The target is a peroxiredoxin from Actinomycetota.

Target sequence: MPEIGDIAPDFTLKETFDTSVTLSDYRGKQNVLLFFHPFSYTEICEGEICELRDDARYERDDLVILNVACDAWPIRQAYKEQLGANGVFLADFWPHGVASKAYGVFDEEWGTCMRGTFLIDMEGVIREKTVNMFIGDRRDQSNYLDSLS

Starting minibinder sequence: LSKFFKIGDGPKGKEKRKVYEAFFEAFRILYKMLKETDDEDVIKAIEDMRVDLVELFRKRMKKLN

A model of the two together, with the target as the first chain:
């Protein structure tokens, strides 16, 4: 699992059939809130994501939210649309969990992400980290952006 | 199973737990199948089954809310 001060592990994940997102493309452009969650359409995940959607702190030109789960891209897009959620929804499905494993938030028993959040600055450095290793516990979302001015 | 969710004691909590348990076990089975193959056609079939299963889960949970 990467630590605060480490260079964030790079990845490329599908957004839609024709589009993919590479983390390192944001370097020099935007800070990234990398938000891993377990299963789509579960009550805890919905609560967390709607809280991000409804919080004006995330309405910044210098920040993008990358929302990642181990579901196929059609599910990721349908879930985003149902919630009216902010950010970019990505599919960590094939190779299964490749990004989640690189960030140490992949649950090998269930093949899904844990609740991990990483703030990555414009130099690609991890500035904040919030990880719940028990996926039944909702994250405390109050401090994700503390290192930003 | 209970490690995945804190379903409240509301009027439908027991039924929601039964639905979570059934579908999450199915998701786990698909994941185990995905680990056992390198065949692109089999991987695509598992992906399609996962999509269909998640859509059924979503519909069932919508009826409970």
């Amino acid at each position: 699992m990467p630590e605060i001060g480490d260079i964030a592990p790079d990845f490329t994940l599908k957004e839609t059939f024709d589009t993919s997102v590479t983390l390192s493309d944001y370097r020099g452009k935007q800070n990234v809130l990398l938000f891993f969650h377990p299963f789509s359409y579960t009550e805890i995940c919905e609560g967390e994501i709607c809280e991000l959607r409804d919080d004006a702190r995330y309405e910044r030109d210098d920040l993008v939210i990358l929302n990642v789960a181990c579901d196929a891209w059609p599910i990721r897009q349908a879930y985003k649309e149902q919630l009216g959620a902010n950010g970019v929804f990505l599919a960590d499905f094939w190779p299964h969990g490749v990004a989640s494993k690189a960030y140490g938030v992949f649950d090998e028993e269930w093949g899904t992400c844990m609740r991990g959040t990483f703030l990555i600055d414009m130099e690609g450095v991890i500035r904040e980290k919030t990880v719940n290793m028990f996926i039944g516990d909702r994250r405390d979302q109050s401090n994700y952006l503390d290192s930003l001015s | 199973l209970s490690k995945f969710f804190k379903i409240g004691d509301g009027p439908k909590g027991k039924e929601k737990r039964k639905v979570y348990e059934a579908f999450f076990e199915a998701f786990r089975i698909l994941y185990k199948m995905l680990k056992e193959t390198d065949d692109e056609d089999v991987i695509k079939a598992i992906e399609d089954m996962r999509v269909d299963l998640v859509e059924l889960f979503r519909k069932r949970m919508k009826k409970l809310n």

All structures and effects on binding described here were computed, and none was measured.

## Design 1: L34W

L34W was predicted to be deleterious. In the binder's first helix, L34 had rested against the target loop residues F93, W94 and H96. Tryptophan kept W94 and H96 but lost F93, and nearby binder Y31 lost its hydrogen bond to the backbone of target E108. The larger ring probably fitted this aromatic patch less well. The starting design remained the best so far.

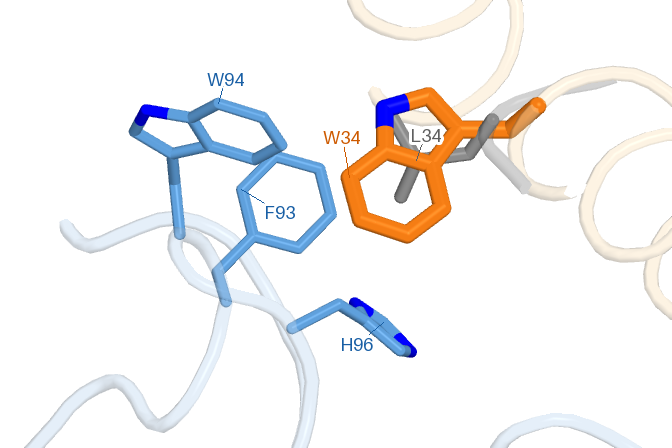
L34W beside target F93, W94 and H96, with the old side chain in gray, the new one in orange and target residues in blue. Throughout, dashed lines are the polar contacts of just the one model drawn; the text counts only contacts that most of the models share.

## Design 2: R28K+V51I

The calculation rated R28K+V51I about level with the start, and neither mutation was kept. Lysine in the first helix preserved arginine's salt bridge to target E109 and its contact with W110. In the second helix, isoleucine extended valine's reach from target I75 to A72 and P74. Possibly offsetting this, binder K6 lost its salt bridge to target D137, and binder Y31 loosened its hold on target E108.

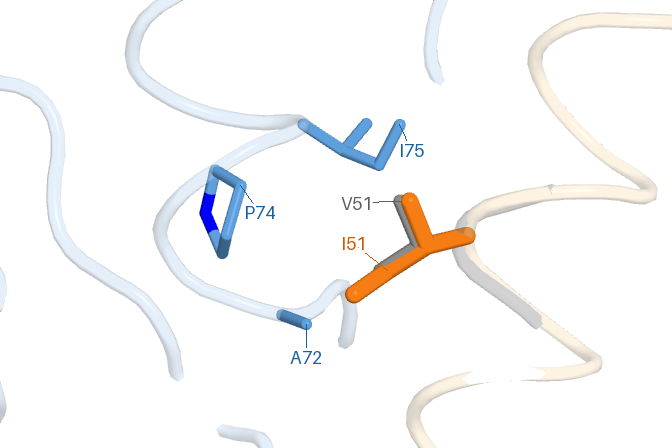
V51I with target A72, P74 and I75.

## Design 3: Y20H+I43L

Y20H+I43L was far less likely to bind, by the model, and was dropped. Binder Y20, in the first helix, had lain against target T42, and binder I43, in the second, against target W94. Histidine is smaller and more polar than tyrosine, and leucine branches differently from isoleucine, so either could have disturbed the fit. No reliable complex emerged to distinguish them.

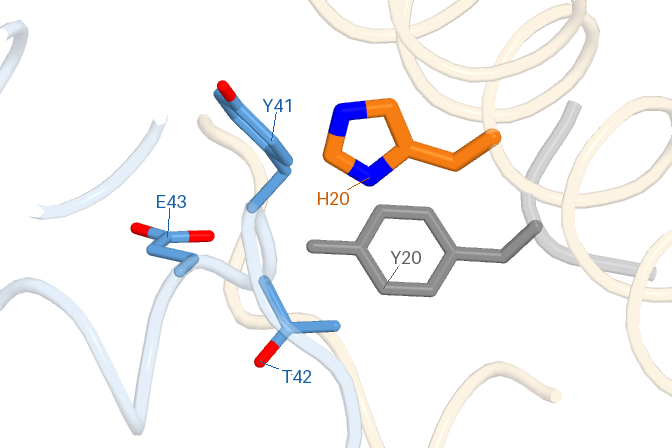
Y20H near target Y41, T42 and E43.

## Design 4: R28H+V51L

Predicted binding was much weaker with R28H+V51L, and the model could not place the binder with confidence. Histidine is shorter than arginine and mostly uncharged, while leucine would present a different shape to target I75. The conservative pair in design 2 had been tolerated at these positions, but which mutation caused the drop here was unclear. Both were discarded.

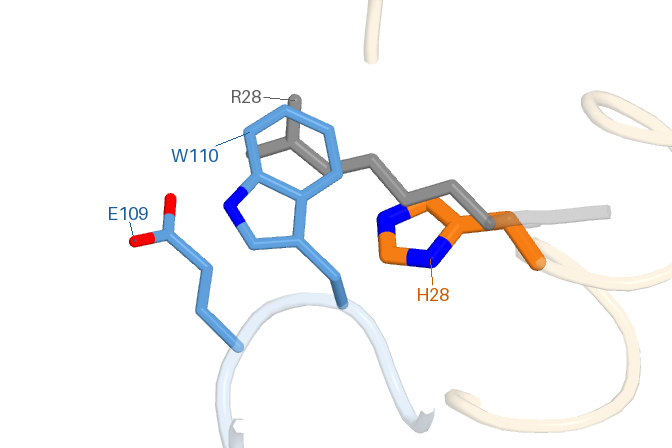
R28H beside target E109 and W110.

## Design 5: F4L+Y31R

F4L+Y31R ranked far lower than the start and gave no dependable pose. F4, in the binder's N-terminal loop, had nestled among target F39, W110 and I135. Binder Y31 had touched target H96, F106, E108, W110 and G111, with hydrogen bonds to both the side chain and backbone of E108. Removing these well-connected rings together plausibly cost too much packing.

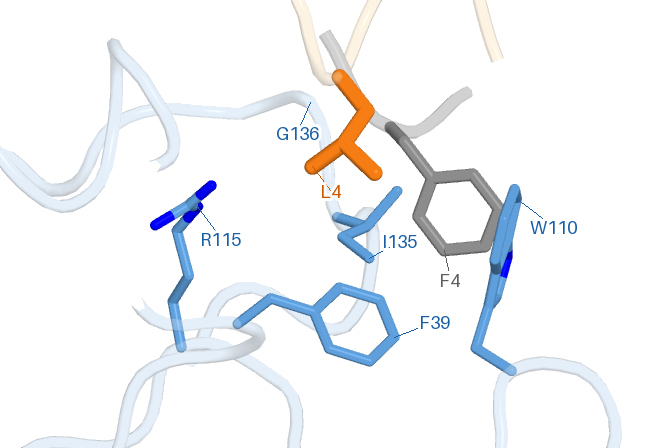
F4L among target F39, W110, R115, I135 and G136.

## Design 6: K3R

K3R was predicted to be neutral and was not adopted. In the N-terminal loop, arginine reproduced lysine's salt bridge to target E109 and its backbone hydrogen bond to target G136, although binder K6 lost its pairing with target D137. Either long, positive side chain appeared to suit this acidic surface.

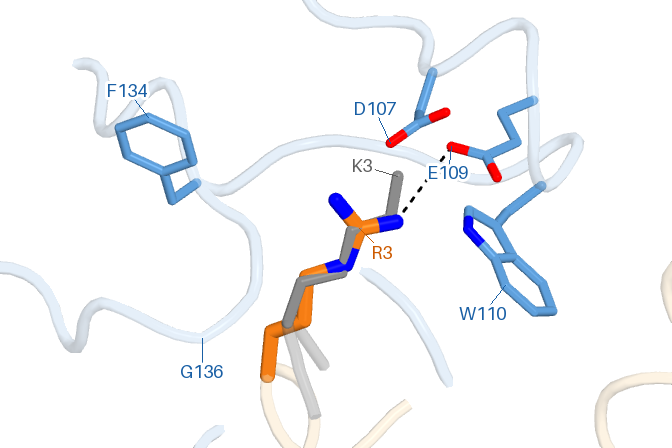
K3R with target D107, E109, W110, F134 and G136.

## Design 7: Y31H+R50L+R58W

The calculation strongly disfavored Y31H+R50L+R58W, leaving its binding geometry uncertain. Histidine shortened the ring at binder position 31. In the second helix, R50 had formed a salt bridge with target D71 and a hydrogen bond to the C70 backbone, neither of which a leucine side chain can make. Tryptophan added bulk where binder R58 had met target Y41. These effects could not be separated.

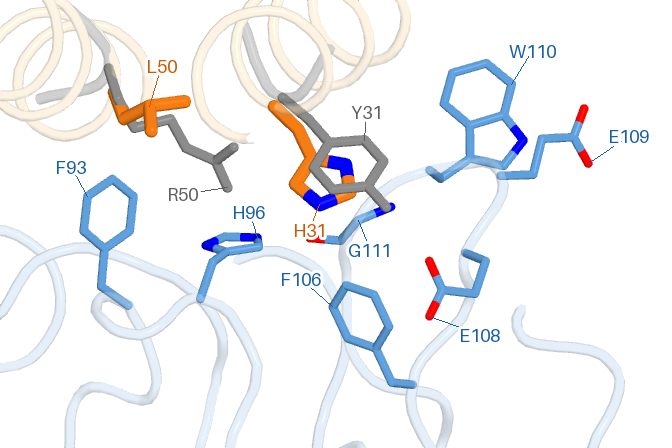
Y31H and R50L, laid onto the earlier design's pose, with target F93, H96, F106 and E108 to G111.

## Design 8: K3I+Y31D+R58T

K3I+Y31D+R58T was predicted to be highly deleterious, with no trustworthy complex. Isoleucine removed the charge that had paired with target E109, and threonine shortened the side chain facing target Y41. Aspartate replaced the binder's Y31 ring with a negative charge near target E108, where repulsion seemed likely. Each replacement of Y31 had now accompanied a large drop, though always alongside other mutations.

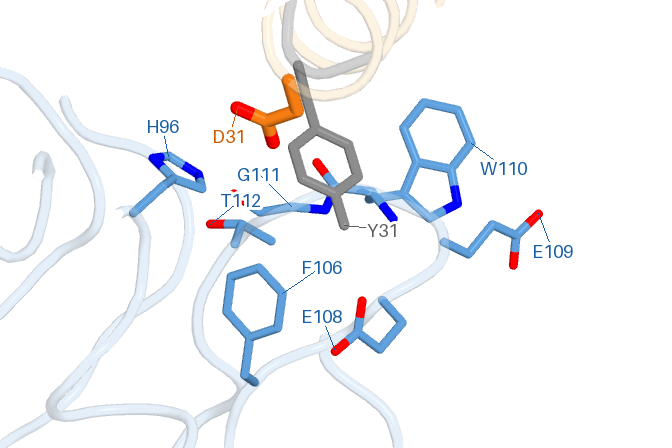
Y31D, laid onto the earlier design's pose, with target H96, F106 and E108 to T112.

## Design 9: Y20H+E47D

Y20H+E47D also ranked far below the start, and no convincing pose was found. Binder E47, in the second helix, had leaned on target A72 and F93, and aspartate keeps its charge with less reach. Because Y20H was shared with design 3, losing tyrosine against target T42 was a reasonable suspect, but that mutation was never tested alone.

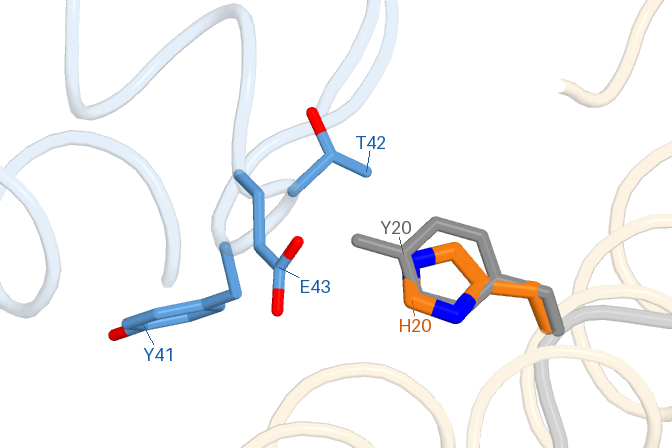
Y20H, laid onto the earlier design's pose, near target Y41, T42 and E43.

## Design 10: M61Y

M61Y left predicted binding essentially unchanged and was not kept. Late in the second helix, methionine had made no consistent target contact. Tyrosine reached target Y41, T42 and E43 and formed hydrogen bonds to E46 and the E43 backbone. At the binder's other end, K3 lost its backbone hydrogen bond to target G136. A larger contact area did not automatically raise the ranking.

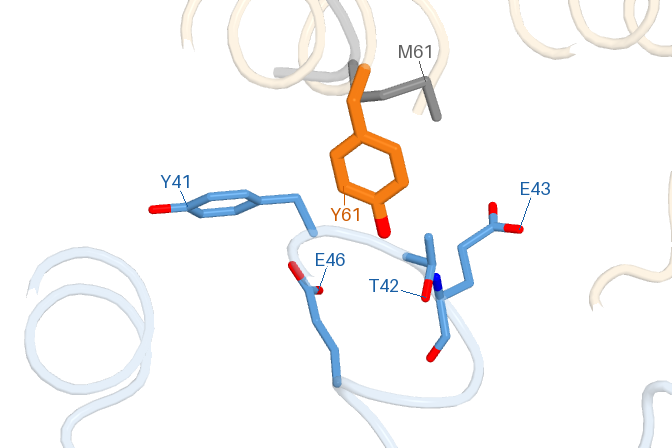
M61Y with target Y41, T42, E43 and E46.

## Design 11: R50Y

With R50Y the binder was less likely to bind, by the model. Tyrosine retained the contact with target F93 but gave up arginine's bonds to D71 and the C70 backbone. Binder F4 and E55 also lost touch with target F39 and I75, respectively. The bulky ring apparently supplied nothing in place of the polar interactions, so the start stayed ahead.

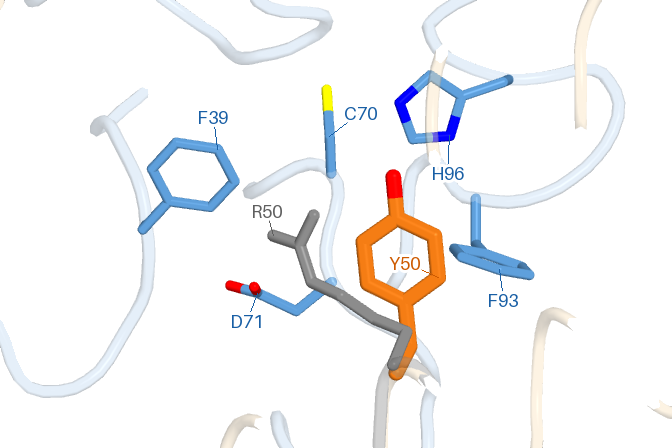
R50Y among target F39, C70, D71, F93 and H96.

## Design 12: F5Y+F24I+R50H

F5Y+F24I+R50H ranked about the same as the start and was not carried forward. Binder position 5 only grazed the target with either ring. Isoleucine at 24, in the first helix, kept target F39 and added W110. Histidine at 50 hydrogen-bonded to target D71 and touched A72 and F93, suggesting that a shorter polar residue could stand in for arginine.

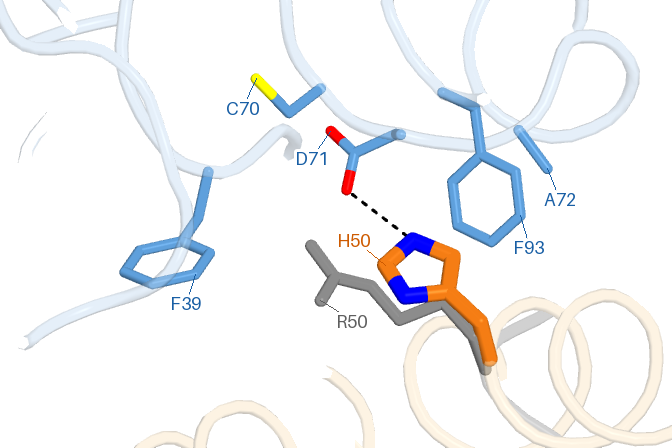
R50H among target F39, C70, D71, A72 and F93.

## Design 13: L34I+K35E+R58N

L34I+K35E+R58N was heavily disfavored by the calculation, which settled on no credible pose. Isoleucine put a β-branched side chain, less suited to helices, against target F93, W94 and H96. Binder K35 had only brushed target E108, but glutamate there could repel it. Asparagine offered less reach toward target Y41. Any of these might have contributed, and none was retained.

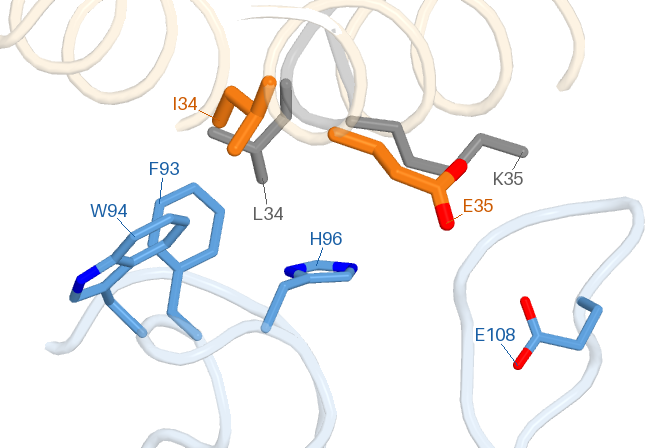
L34I and K35E, laid onto the earlier design's pose, with target F93, W94, H96 and E108.

## Design 14: R50Q

R50Q was predicted to be beneficial and became the best design so far. Glutamine gave up arginine's bonds to target C70 and D71, hydrogen-bonded to the A72 backbone instead, and touched I75 as well as F93. Farther along the helix, binder R58 gained a hydrogen bond to target Q82. The salt bridge was evidently dispensable. Arginine, histidine and glutamine had each found a polar partner in this target loop, whereas tyrosine had not, and glutamine seemed to fit best.

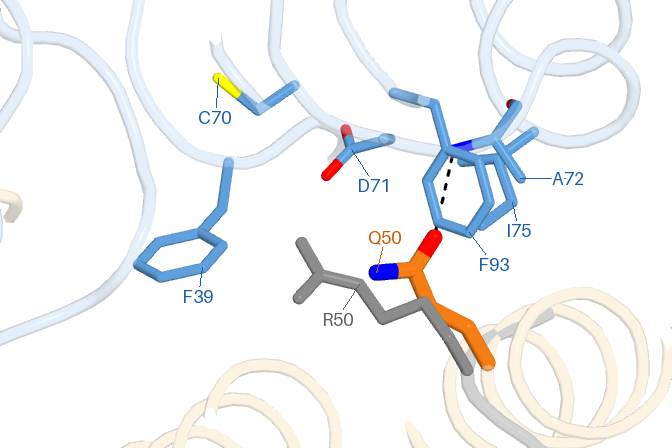
R50Q among target F39, C70, D71, A72, I75 and F93.

## Design 15: F23Y+L53N

Adding F23Y+L53N to the R50Q design made predicted binding stronger, and this became the best design so far. In the first helix, F23 had lacked any lasting target contact, whereas tyrosine lay against target F39 and hydrogen-bonded to the S40 backbone. Position 53, in the second helix, made no stable target contact before or after. Binder F27 also gained target C70 and D71, and binder E47 a hydrogen bond to target W73. The new hydroxyl offered the simplest explanation, but a contribution from L53N could not be excluded.

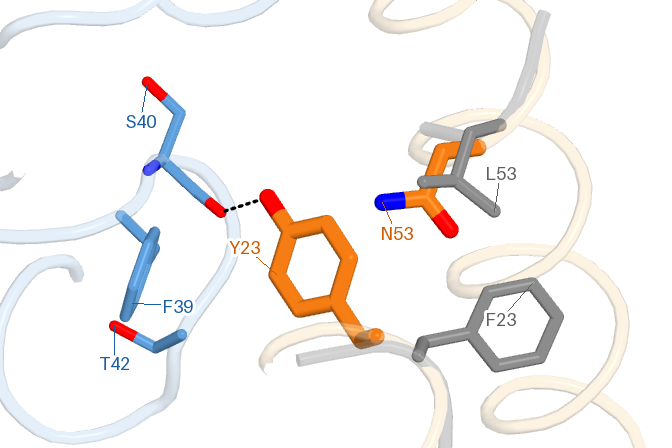
F23Y and L53N, with target F39, S40 and T42.

## Design 16: D41K

D41K ranked level with design 15 and was set aside. Neither aspartate nor lysine at this position in the binder's second helix engaged the target consistently, which probably explains why reversing the charge mattered little. Elsewhere, binder Y23 picked up target T42, and the contact with target T112 passed from binder F4 to F27.

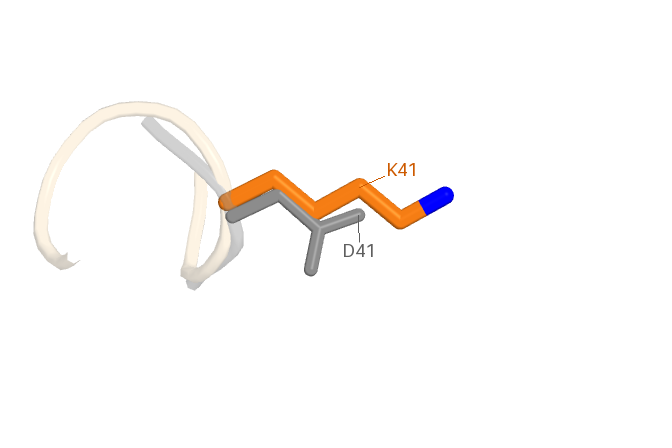
D41K, with no target residue close enough to be drawn.

## Design 17: V51I

V51I on its own was predicted to be neutral, so design 15 remained the best so far. Valine already touched target P74 and I75 in this background, and isoleucine met the same residues. This nonpolar spot on a target helix seemed to accept either β-branched side chain without rewarding the extra carbon.

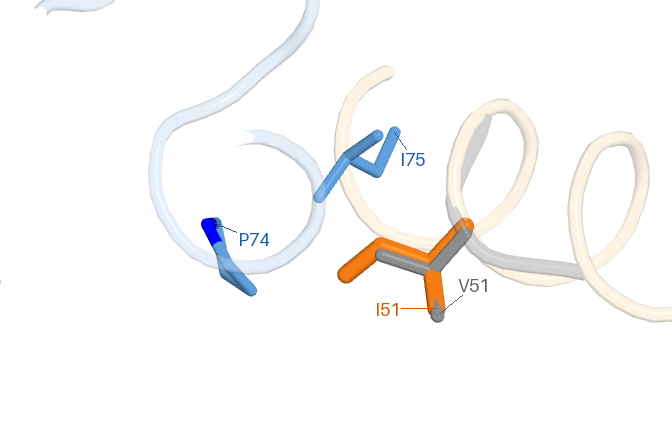
V51I against target P74 and I75.

## Design 18: F27H+R28A+D41K

F27H+R28A+D41K ranked higher than design 15, and all three mutations were kept. In the first helix, histidine at 27 retained target F39, left C70 and D71, and hydrogen-bonded to the G111 backbone. Alanine at 28 still touched target W110 but lost arginine's salt bridge and hydrogen bond to E109. Binder Y31 also lost target W110 and its bond to the E108 backbone.

Binder K41 remained out of steady contact and had been neutral alone, so the gain probably came from positions 27 and 28. The new hydrogen bond was a plausible cause, though neither mutation was isolated. The tolerance of alanine also suggested that lost charge alone did not explain design 4.

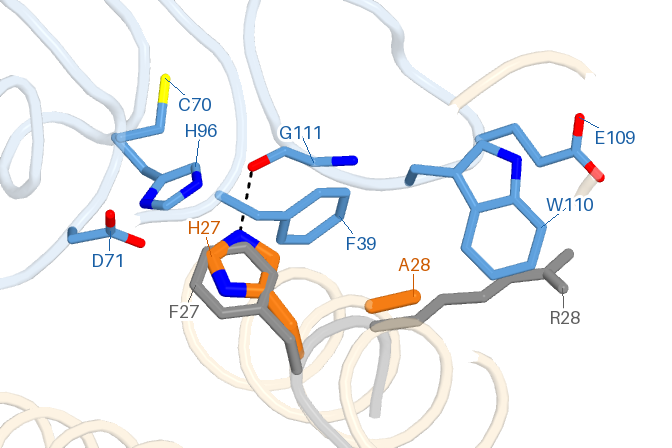
F27H and R28A with target F39, C70, D71, H96, E109, W110 and G111.

## The final design

Design 18 was the best overall. It carried F23Y+F27H+R28A+D41K+R50Q+L53N, ranked far higher than the start and had a confidently predicted interface.

Final sequence: LSKFFKIGDGPKGKEKRKVYEAYFEAHAILYKMLKETDDEKVIKAIEDMQVDNVELFRKRMKKLN

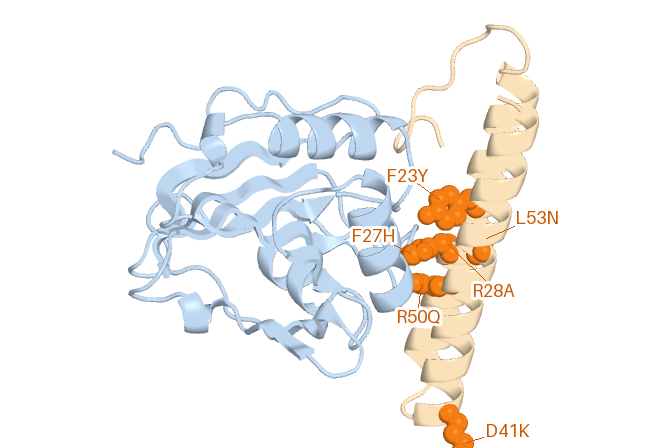
The whole final complex, with the target in pale blue, the binder in pale orange and side chains that differ from the start as orange spheres.

Against this largely loop-built target surface, the predictions favored nonpolar packing combined with hydrogen bonds to exposed backbone. The clearest case was binder Q50, bonded to target A72. Binder Y23 and H27 followed the same pattern with target S40 and G111, although both arrived with other mutations.

The favored designs kept aromatic rings at binder F4, against target W110 and I135, at Y20, against target T42, and at Y31, against target H96, F106 and E108. Binder L34 and I43 covered target W94, with E47 beside target F93. Valine or isoleucine suited binder position 51, and V54, F57 and a long R58 met target Y41. Positive residues at binder positions 3 and 6 faced target D107 and D137 in the final model, whereas arginine was dispensable at 28 and 50.

The predictions argued directly against tryptophan at binder position 34 and tyrosine at 50. They also discouraged replacing Y20, Y31 or R58, though only on the evidence of combined mutations. Extra contacts from M61Y and the charge reversal D41K earned no predicted benefit on their own.